# Fitting a minibinder to a DUF2922 domain

A histidine sat on an exposed strand of the target, a DUF2922 domain-containing protein from Bacilli, with its backbone available for hydrogen bonding. A 79-residue minibinder was modelled against that strand and the surface beside it.

Target sequence: MKEVLQLSFLTSASKAVHLQIQNPKQPVDPVAVNAAMDAIVGSDIFLFPTGRIIKKVAAKVNTSDTSILTLP

Starting binder: QSLRALFAAARSSSDTVSLGPEPGRFANPAFLESIKSRKEAARIFAKLRRIFRLLFGDEATERMMAAAWRQYDAYRAEQ

Predicted complex (target, then binder):
Amino acid sequence: MKEVLQLSFLTSASKAVHLQIQNPKQPVDPVAVNAAMDAIVGSDIFLFPTGRIIKKVAAKVNTSDTSILTLP
Amino acid sequence: QSLRALFAAARSSSDTVSLGPEPGRFANPAFLESIKSRKEAARIFAKLRRIFRLLFGDEATERMMAAAWRQYDAYRAEQ
């Protein structure tokens, strides 16, 4: 089972952008995620074609599971 | 000579950036070229380290930061 944490933000051009976090530490702690999102906004180190990140929007956990079929 | 991937995309050409503990996943030459000095790299990496600790934990973050510095230094040595 894989978990991908998608962090969504708004840029200065009012466009949505996303950071997809592969293999976040387990368990996913909403308090730590919120603090990371605030740090991302405040650090001003991410630049997208639509501008700087100015606001956090959402965090989602996407879970997937893959099974290998054994063939006869 | 290939450039090593860097975990963080401080400057991205798309609306989605994927971050993870795998050291070769995300660097591209445009990102590395955009960092004009080692002093600027240190500032960016310090901010990334704080963010990474919150998302990936201390051990993974230290490995990621060590790999990021190795990739940056190797890239600059080739220039």
């Amino acid at each position: 089972m894989k978990e991908v944490l998608q962090l969504s933000f708004l840029t200065s051009a009012s466009k949505a952008v996303h950071l997809q976090i592969q293999n976040p530490k387990q368990p996913v702690d909403p308090v730590a995620v919120n603090a990371a999102m605030d740090a991302i906004v405040g650090s001003d180190i991410f630049l997208f074609p639509t501008g700087r990140i100015i606001k956090k929007v959402a965090a989602k956990v996407n879970t997937s599971d893959t099974s290998i079929l054994t063939l006869p | 000579q290939s450039l090593r991937a860097l975990f963080a995309a401080a400057r991205s050409s798309s609306d989605t950036v994927s971050l993870g503990p795998e050291p070769g996943r995300f660097a591209n030459p445009a990102f590395l070229e955009s960092i004009k000095s080692r002093k600027e790299a240190a500032r960016i990496f310090a901010k990334l380290r704080r963010i990474f600790r919150l998302l990936f934990g201390d051990e993974a973050t230290e490995r990621m930061m060590a790999a990021a510095w190795r990739q940056y230094d190797a890239y600059r040595a080739e220039q």

The binder's strand paired with that histidine, His18, and with target Gln20 and Gln22. Its second helix lay across a mostly nonpolar surface that included target Ile21, Ala36, Ile40 and Ile45.

A script made each mutant by applying swaps to the incumbent, the best design so far. Plausible as they may look, all structures and binding effects here were computed, and none was measured.

## The loops and the ends of the strand

The first mutant changed binder leucine 6 to arginine, at a loop position with no lasting contact with the target. Under this swap, predicted affinity moved upward, and the mutant became the incumbent. Arg6 only grazed target Ile45 and Leu47. A long side chain with a charged tip may suit this rim, though such faint contacts hardly explain the gain.

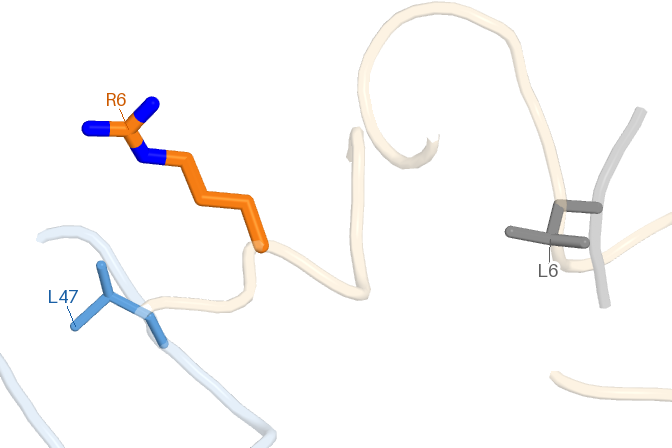
Leucine 6 to arginine near target Leu47, with the old binder overlaid on the new pose, the old side chain gray, the new one orange and target residues blue. The close-ups each come from a single predicted structure, whose polar contacts are dashed; the discussion ignores those that don't recur across predictions.

Next came binder leucine 3 to alanine, aspartate 15 to isoleucine and proline 21 to lysine. Leu3 had brushed target Asp44, Asp15 had met target Val17 and bonded to the His18 backbone, and Pro21 had rested on target Asn23. The model returned impaired binding, so the incumbent stayed. Ala3 made no stable contact, Ile15 kept the bond but traded target Val17 for Phe48, and Lys21 leaned on target Gln22. Any of these shifts could have contributed.

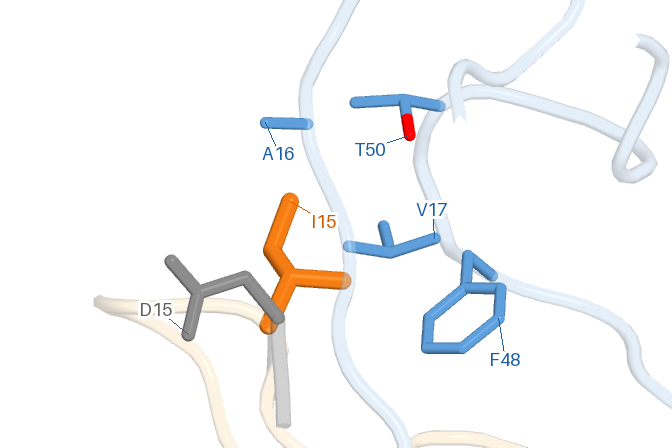
Aspartate 15 to isoleucine, with target Ala16, Val17, Phe48 and Thr50.

Another mutant combined binder phenylalanine 7 to isoleucine, leucine 54 to isoleucine and phenylalanine 56 to serine. On the target, Phe7 had touched Phe46, Leu54 had covered Ala32, Ala35 and Ala36, and Phe56 had met Ile21 and Asn23. By prediction, this was probably a much worse binder, and it was dropped. Ile7 let go of target Phe46, although binder Val17 and Phe31 now reached it. Ile54 missed target Ala35, and Ser56 only skimmed the surface. Lost nonpolar packing was a likely cause.

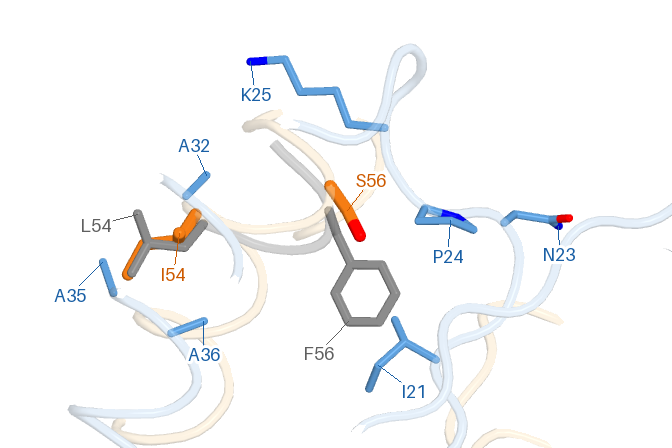
Phenylalanine 56 to serine and leucine 54 to isoleucine, with target Ile21, Asn23, Pro24, Lys25, Ala32, Ala35 and Ala36.

## Along the paired strands

Binder aspartate 15 to asparagine arrived with valine 17 to isoleucine and serine 18 to arginine. Asp15 had contacted target Val17 and His18. Binder Val17 had bonded to the target backbone at His18 and Gln20 while resting on target Leu19 and Phe48, and Ser18 had hydrogen-bonded to target Gln22. Computed affinity hardly moved, and the incumbent remained. Asn15 and Ile17 preserved their predecessors' contacts, perhaps explaining the tolerance, though Arg18 lost the serine's bond.

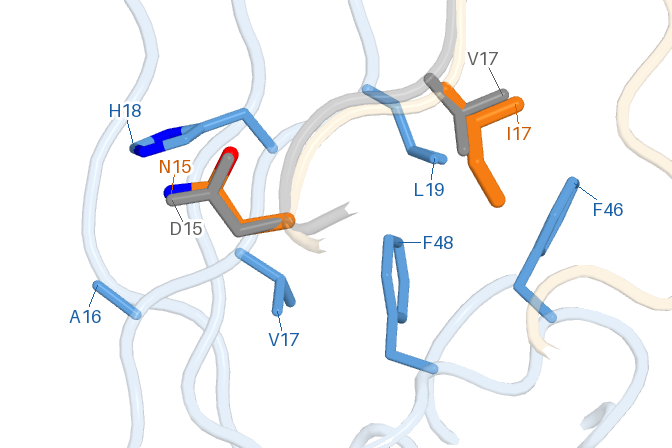
Valine 17 to isoleucine and aspartate 15 to asparagine, with target Ala16, Val17, His18, Leu19, Phe46 and Phe48.

The next swaps were binder phenylalanine 7 to glycine, valine 17 to leucine and phenylalanine 56 to arginine. Their target partners had been, respectively, Phe46, the Leu19 and Phe48 pair, and Ile21 with Asn23. The model's output was weaker binding, and none was kept. Gly7 lost contact, Leu17 added target Phe46, and Arg56 stayed on target Ile21 while bonding to the Gln22 backbone. Removing the aromatic rings may have cost more than these additions repaid.

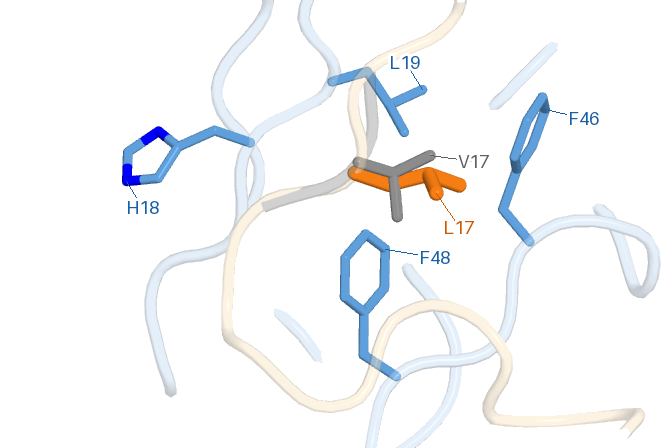
Valine 17 to leucine, with target His18, Leu19, Phe46 and Phe48.

Binder phenylalanine 7 to leucine and aspartate 15 to asparagine were then joined by lysine 47 to leucine. Phe7 had touched target Phe46, and Asp15 target Val17 and His18. Lys47 had lain against target Ser43 and Ile45, hydrogen-bonding to the serine's backbone. The prediction marked this as probably a better binder, and all three swaps entered the incumbent. Positions 7 and 15 kept their partners, while binder Leu47 retained the packing without the bond. Leucine may suit the greasy target Ile45 better than a charged lysine does, but no single swap could be credited.

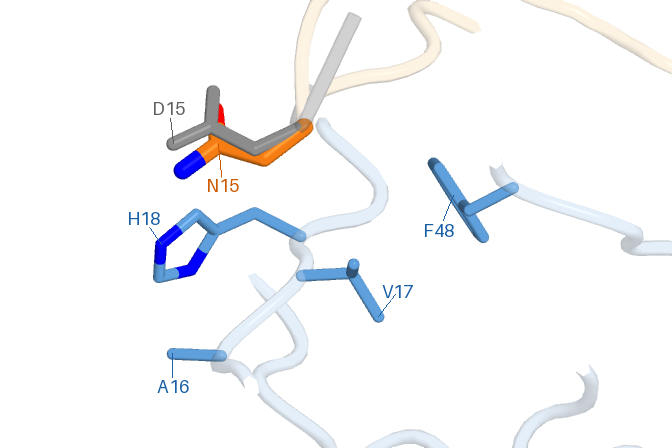
Aspartate 15 to asparagine, with target Ala16, Val17, His18 and Phe48.

## The alanine patch and the nonpolar loop

Binder leucine 54 to phenylalanine, made alone, changed the helix residue covering target Ala32, Ala35 and Ala36. Predicted affinity fell steeply, and leucine stayed. The ring touched the same alanines, so the contacts did not explain the fall. Alanines make a shallow surface that lets helices approach closely, and a bulky, rigid ring may have fitted that space poorly.

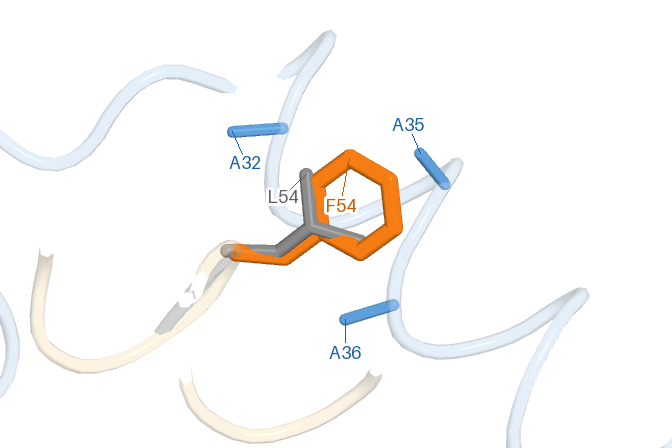
Leucine 54 to phenylalanine, with target Ala32, Ala35 and Ala36.

Leucine 54 to phenylalanine reappeared with binder valine 17 to isoleucine and alanine 27 to leucine. Leu54 had covered the alanine patch, the valine had met target Leu19 and Phe48, and Ala27, in a loop, had no regular partner. The model reported severely impaired binding, and the mutant was set aside. Ile17 added target Phe46 and Leu27 brushed target Ile45, but binder Phe56 lost target Asn23 and Pro24. Given its effect alone, Phe54 was the main suspect.

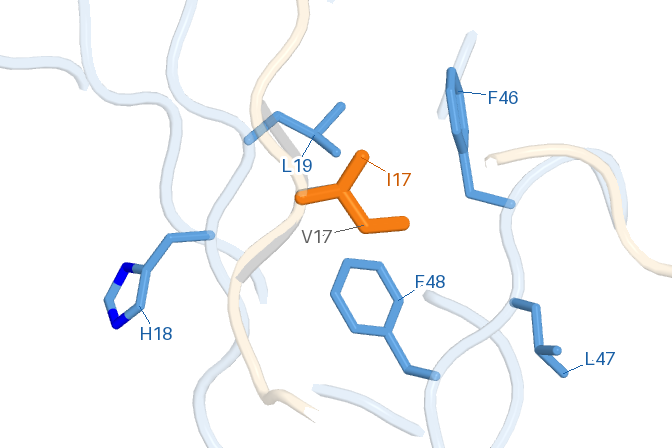
Valine 17 to isoleucine, with target His18, Leu19, Phe46, Leu47 and Phe48.

Binder isoleucine 44 to serine altered a helix residue that had pressed against target Ile45. The computed verdict was probably a far worse binder, so Ile44 was retained. Serine scarcely reached its partner. Small and polar, it presumably left uncovered a hydrophobic surface that isoleucine had shielded from water.

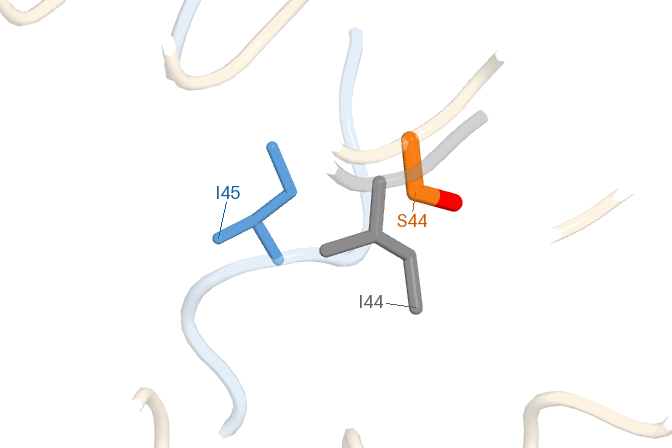
Isoleucine 44 to serine, with target Ile45.

Binder valine 17 to isoleucine was then tested alone, at the strand position over target Leu19 and Phe48. Modelled affinity stayed about level, and the incumbent kept valine. Isoleucine preserved the backbone bonds and also reached target Phe46, while binder Ala8 picked up target Leu47. Both valine and isoleucine branch near the backbone and favor strands, so valine may already have supplied what mattered.

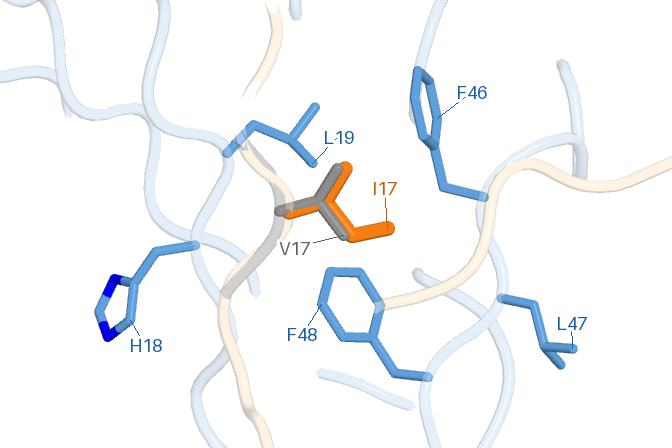
Valine 17 to isoleucine, with target His18, Leu19, Phe46, Leu47 and Phe48.

Another combination took binder asparagine 15 to aspartate, valine 17 to isoleucine and leucine 54 to phenylalanine. The first two had lain along the target strand around His18, and the third on the alanine patch. The model gave greatly weakened binding, leaving the incumbent in place. Asp15 kept its backbone bond but lost target Val17, while the other two kept their partners. Phe54 again seemed sufficient to account for the drop.

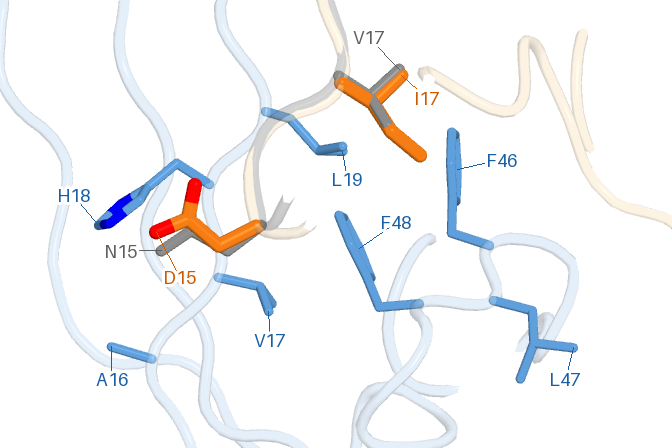
Valine 17 to isoleucine and asparagine 15 to aspartate, with target Ala16, Val17, His18, Leu19, Phe46, Leu47 and Phe48.

## The loop leading into the strand

Binder serine 12 to proline changed a loop residue with no consistent hold on the target. The prediction pointed to a much poorer binder, and the swap was discarded. Pro12 made only glancing contact with target Pro49. Proline restricts the backbone and lacks an amide hydrogen, so it may have disturbed the approach to the strand.

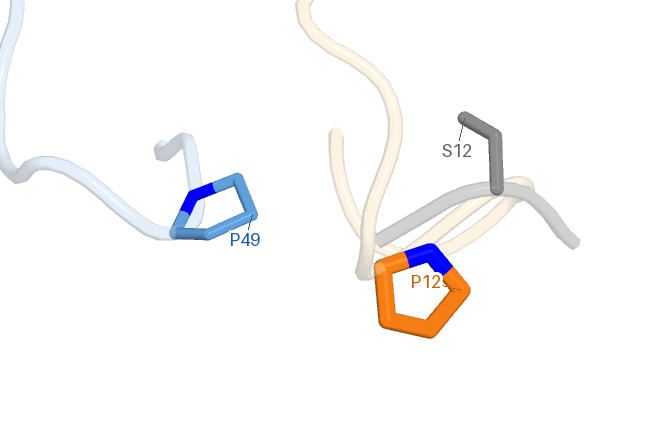
Serine 12 to proline near target Pro49, with the old binder overlaid on the new pose.

Binder asparagine 15 to valine replaced a residue that had rested on target Val17 and bonded to the His18 backbone. Under this swap, expected affinity dropped sharply, and asparagine stayed. The bond survived, but the packing on target Val17 did not. Branching close to the backbone may be awkward in this loop, whereas asparagine readily adopts turn geometries.

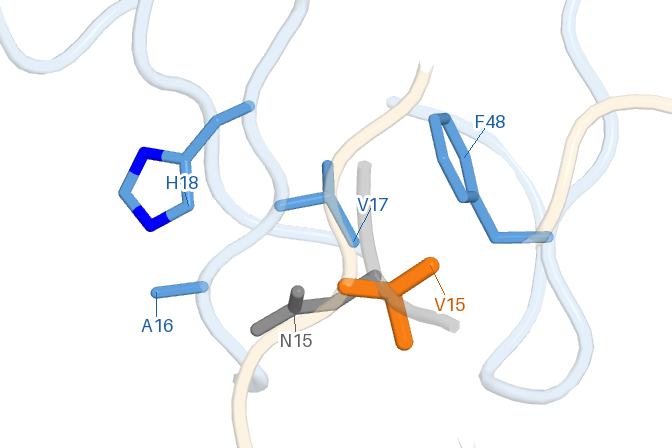
Asparagine 15 to valine, with target Ala16, Val17, His18 and Phe48.

## The helix tip and the flanking loops

Binder alanine 5 to lysine came with arginine 50 to tyrosine and leucine 55 to isoleucine. Ala5 had no stable partner, Arg50 had grazed target Ala39, and Leu55 had nestled against target Ile21 and Ala36 with a backbone bond to Lys25. The model's answer was heavily impaired binding, and nothing carried forward. Lys5 stayed free, Tyr50 settled onto target Ala39, and Ile55 kept leucine's partners. The contacts left the loss unexplained, although isoleucine's lower preference for helices was one possibility.

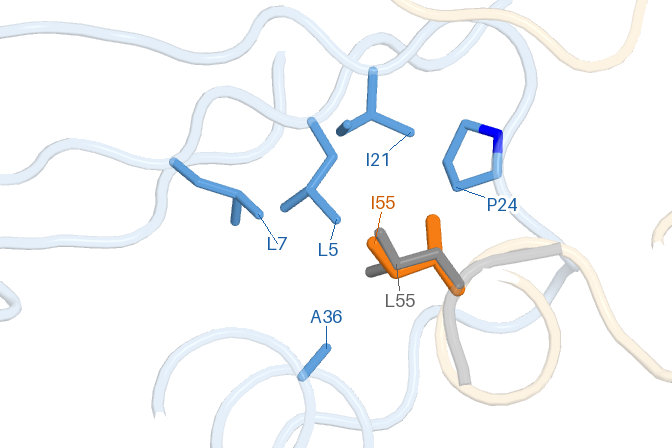
Leucine 55 to isoleucine, with target Leu5, Leu7, Ile21, Pro24 and Ala36.

Binder leucine 3 to proline changed a loop residue that had no persistent target contact in the incumbent. It was predicted to be a roughly neutral change and was not adopted. Pro3 lay against target Asp44, and binder Ala5 gained target Ile45. Such peripheral contacts apparently added little.

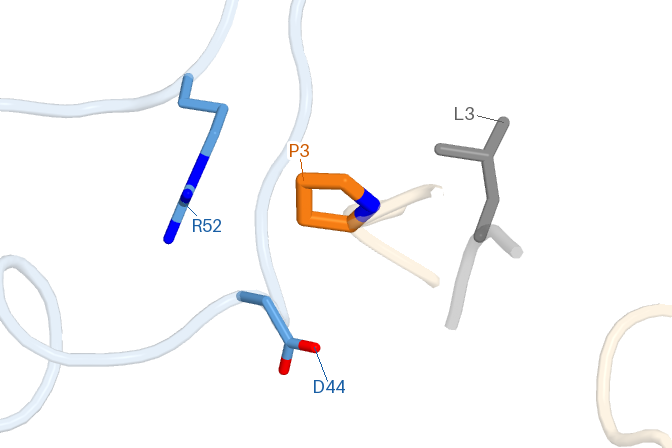
Leucine 3 to proline near target Asp44 and Arg52, with the old binder overlaid on the new pose.

Binder glutamate 22 to asparagine altered the loop after the strand, where glutamate had lightly touched target Asn23. Computed affinity moved far downward, so Glu22 remained. Asn22 had no lasting contact, and binder Phe56 lost target Pro24 while binder Leu55 gained target Leu7. Losing the charge or shifting the helix tip might have mattered, but the direct contact seemed too faint to explain so much.

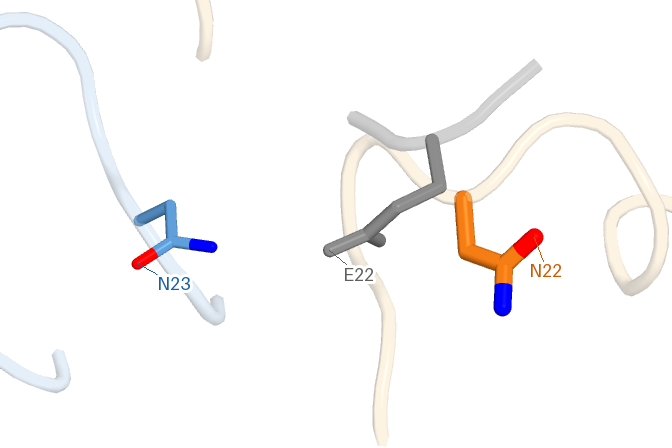
Glutamate 22 to asparagine, with target Asn23.

Binder leucine 3 to valine revisited the unengaged position near the start of the chain. The model returned essentially unaltered binding, and the incumbent stood. Valine found no regular partner either, suggesting that this position contributed little.

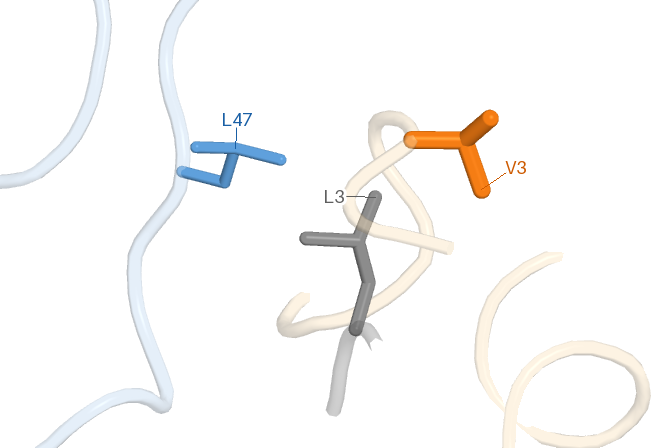
Leucine 3 to valine near target Leu47, with the old binder overlaid on the new pose.

Binder asparagine 15 to isoleucine again changed the residue beside target Val17 and His18. By prediction, this was probably a far weaker binder, and it was not kept. Like valine, isoleucine held the backbone bond but lost the packing on target Val17, supporting the idea that branching near the backbone fitted poorly here.

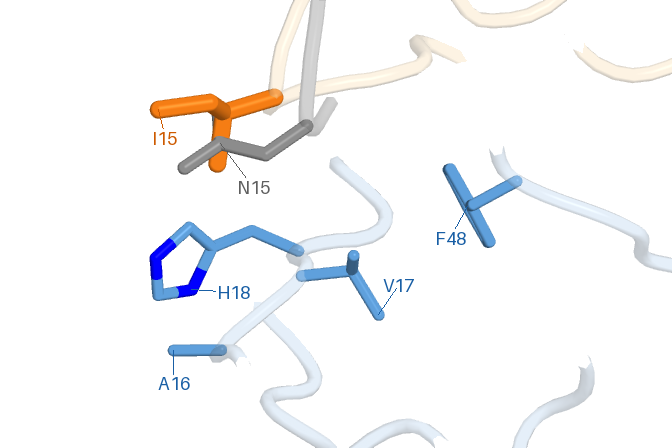
Asparagine 15 to isoleucine, with target Ala16, Val17, His18 and Phe48.

## The whole interface

The best design carried leucine 6 to arginine, phenylalanine 7 to leucine, aspartate 15 to asparagine and lysine 47 to leucine. It was predicted to bind far better than the start, with a confidently modelled interface.

Final binder: QSLRARLAAARSSSNTVSLGPEPGRFANPAFLESIKSRKEAARIFALLRRIFRLLFGDEATERMMAAAWRQYDAYRAEQ

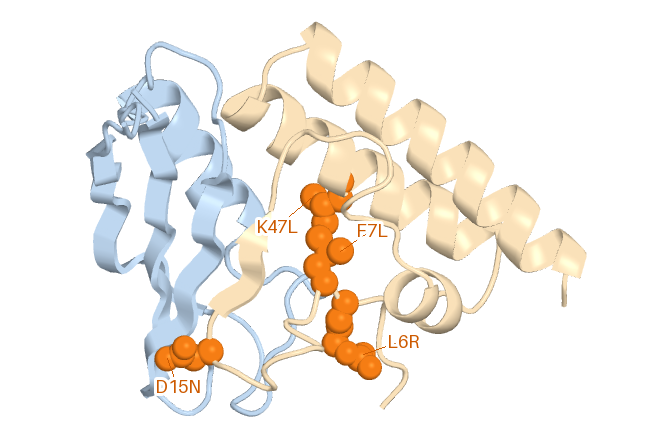
The final complex, with the target pale blue, the binder pale orange and side chains that differ from the start as orange spheres.

The predictions favored a binder strand paired with target His18, Gln20 and Gln22, with valine or isoleucine at binder position 17 over target Leu19 and Phe48. At binder position 15 they favored asparagine, with aspartate also plausible, and disfavored valine and isoleucine.

They also favored a nonpolar helix face: binder Ile44, Leu47 and Leu48 around target Ile45, binder Ile51 on target Ala39 and Ile40, binder Leu54 on the alanine patch, and binder Leu55 and Phe56 on target Ile21. Of these, only positions 44 and 54 were tested alone, arguing against a small polar residue at 44 and an aromatic ring at 54.

In the binder's loops, the predictions favored Arg6, accepted Leu7 against target Phe46 and left position 3 fairly free. They argued against proline at 12 and asparagine in place of Glu22, even though neither position had much direct contact with the target.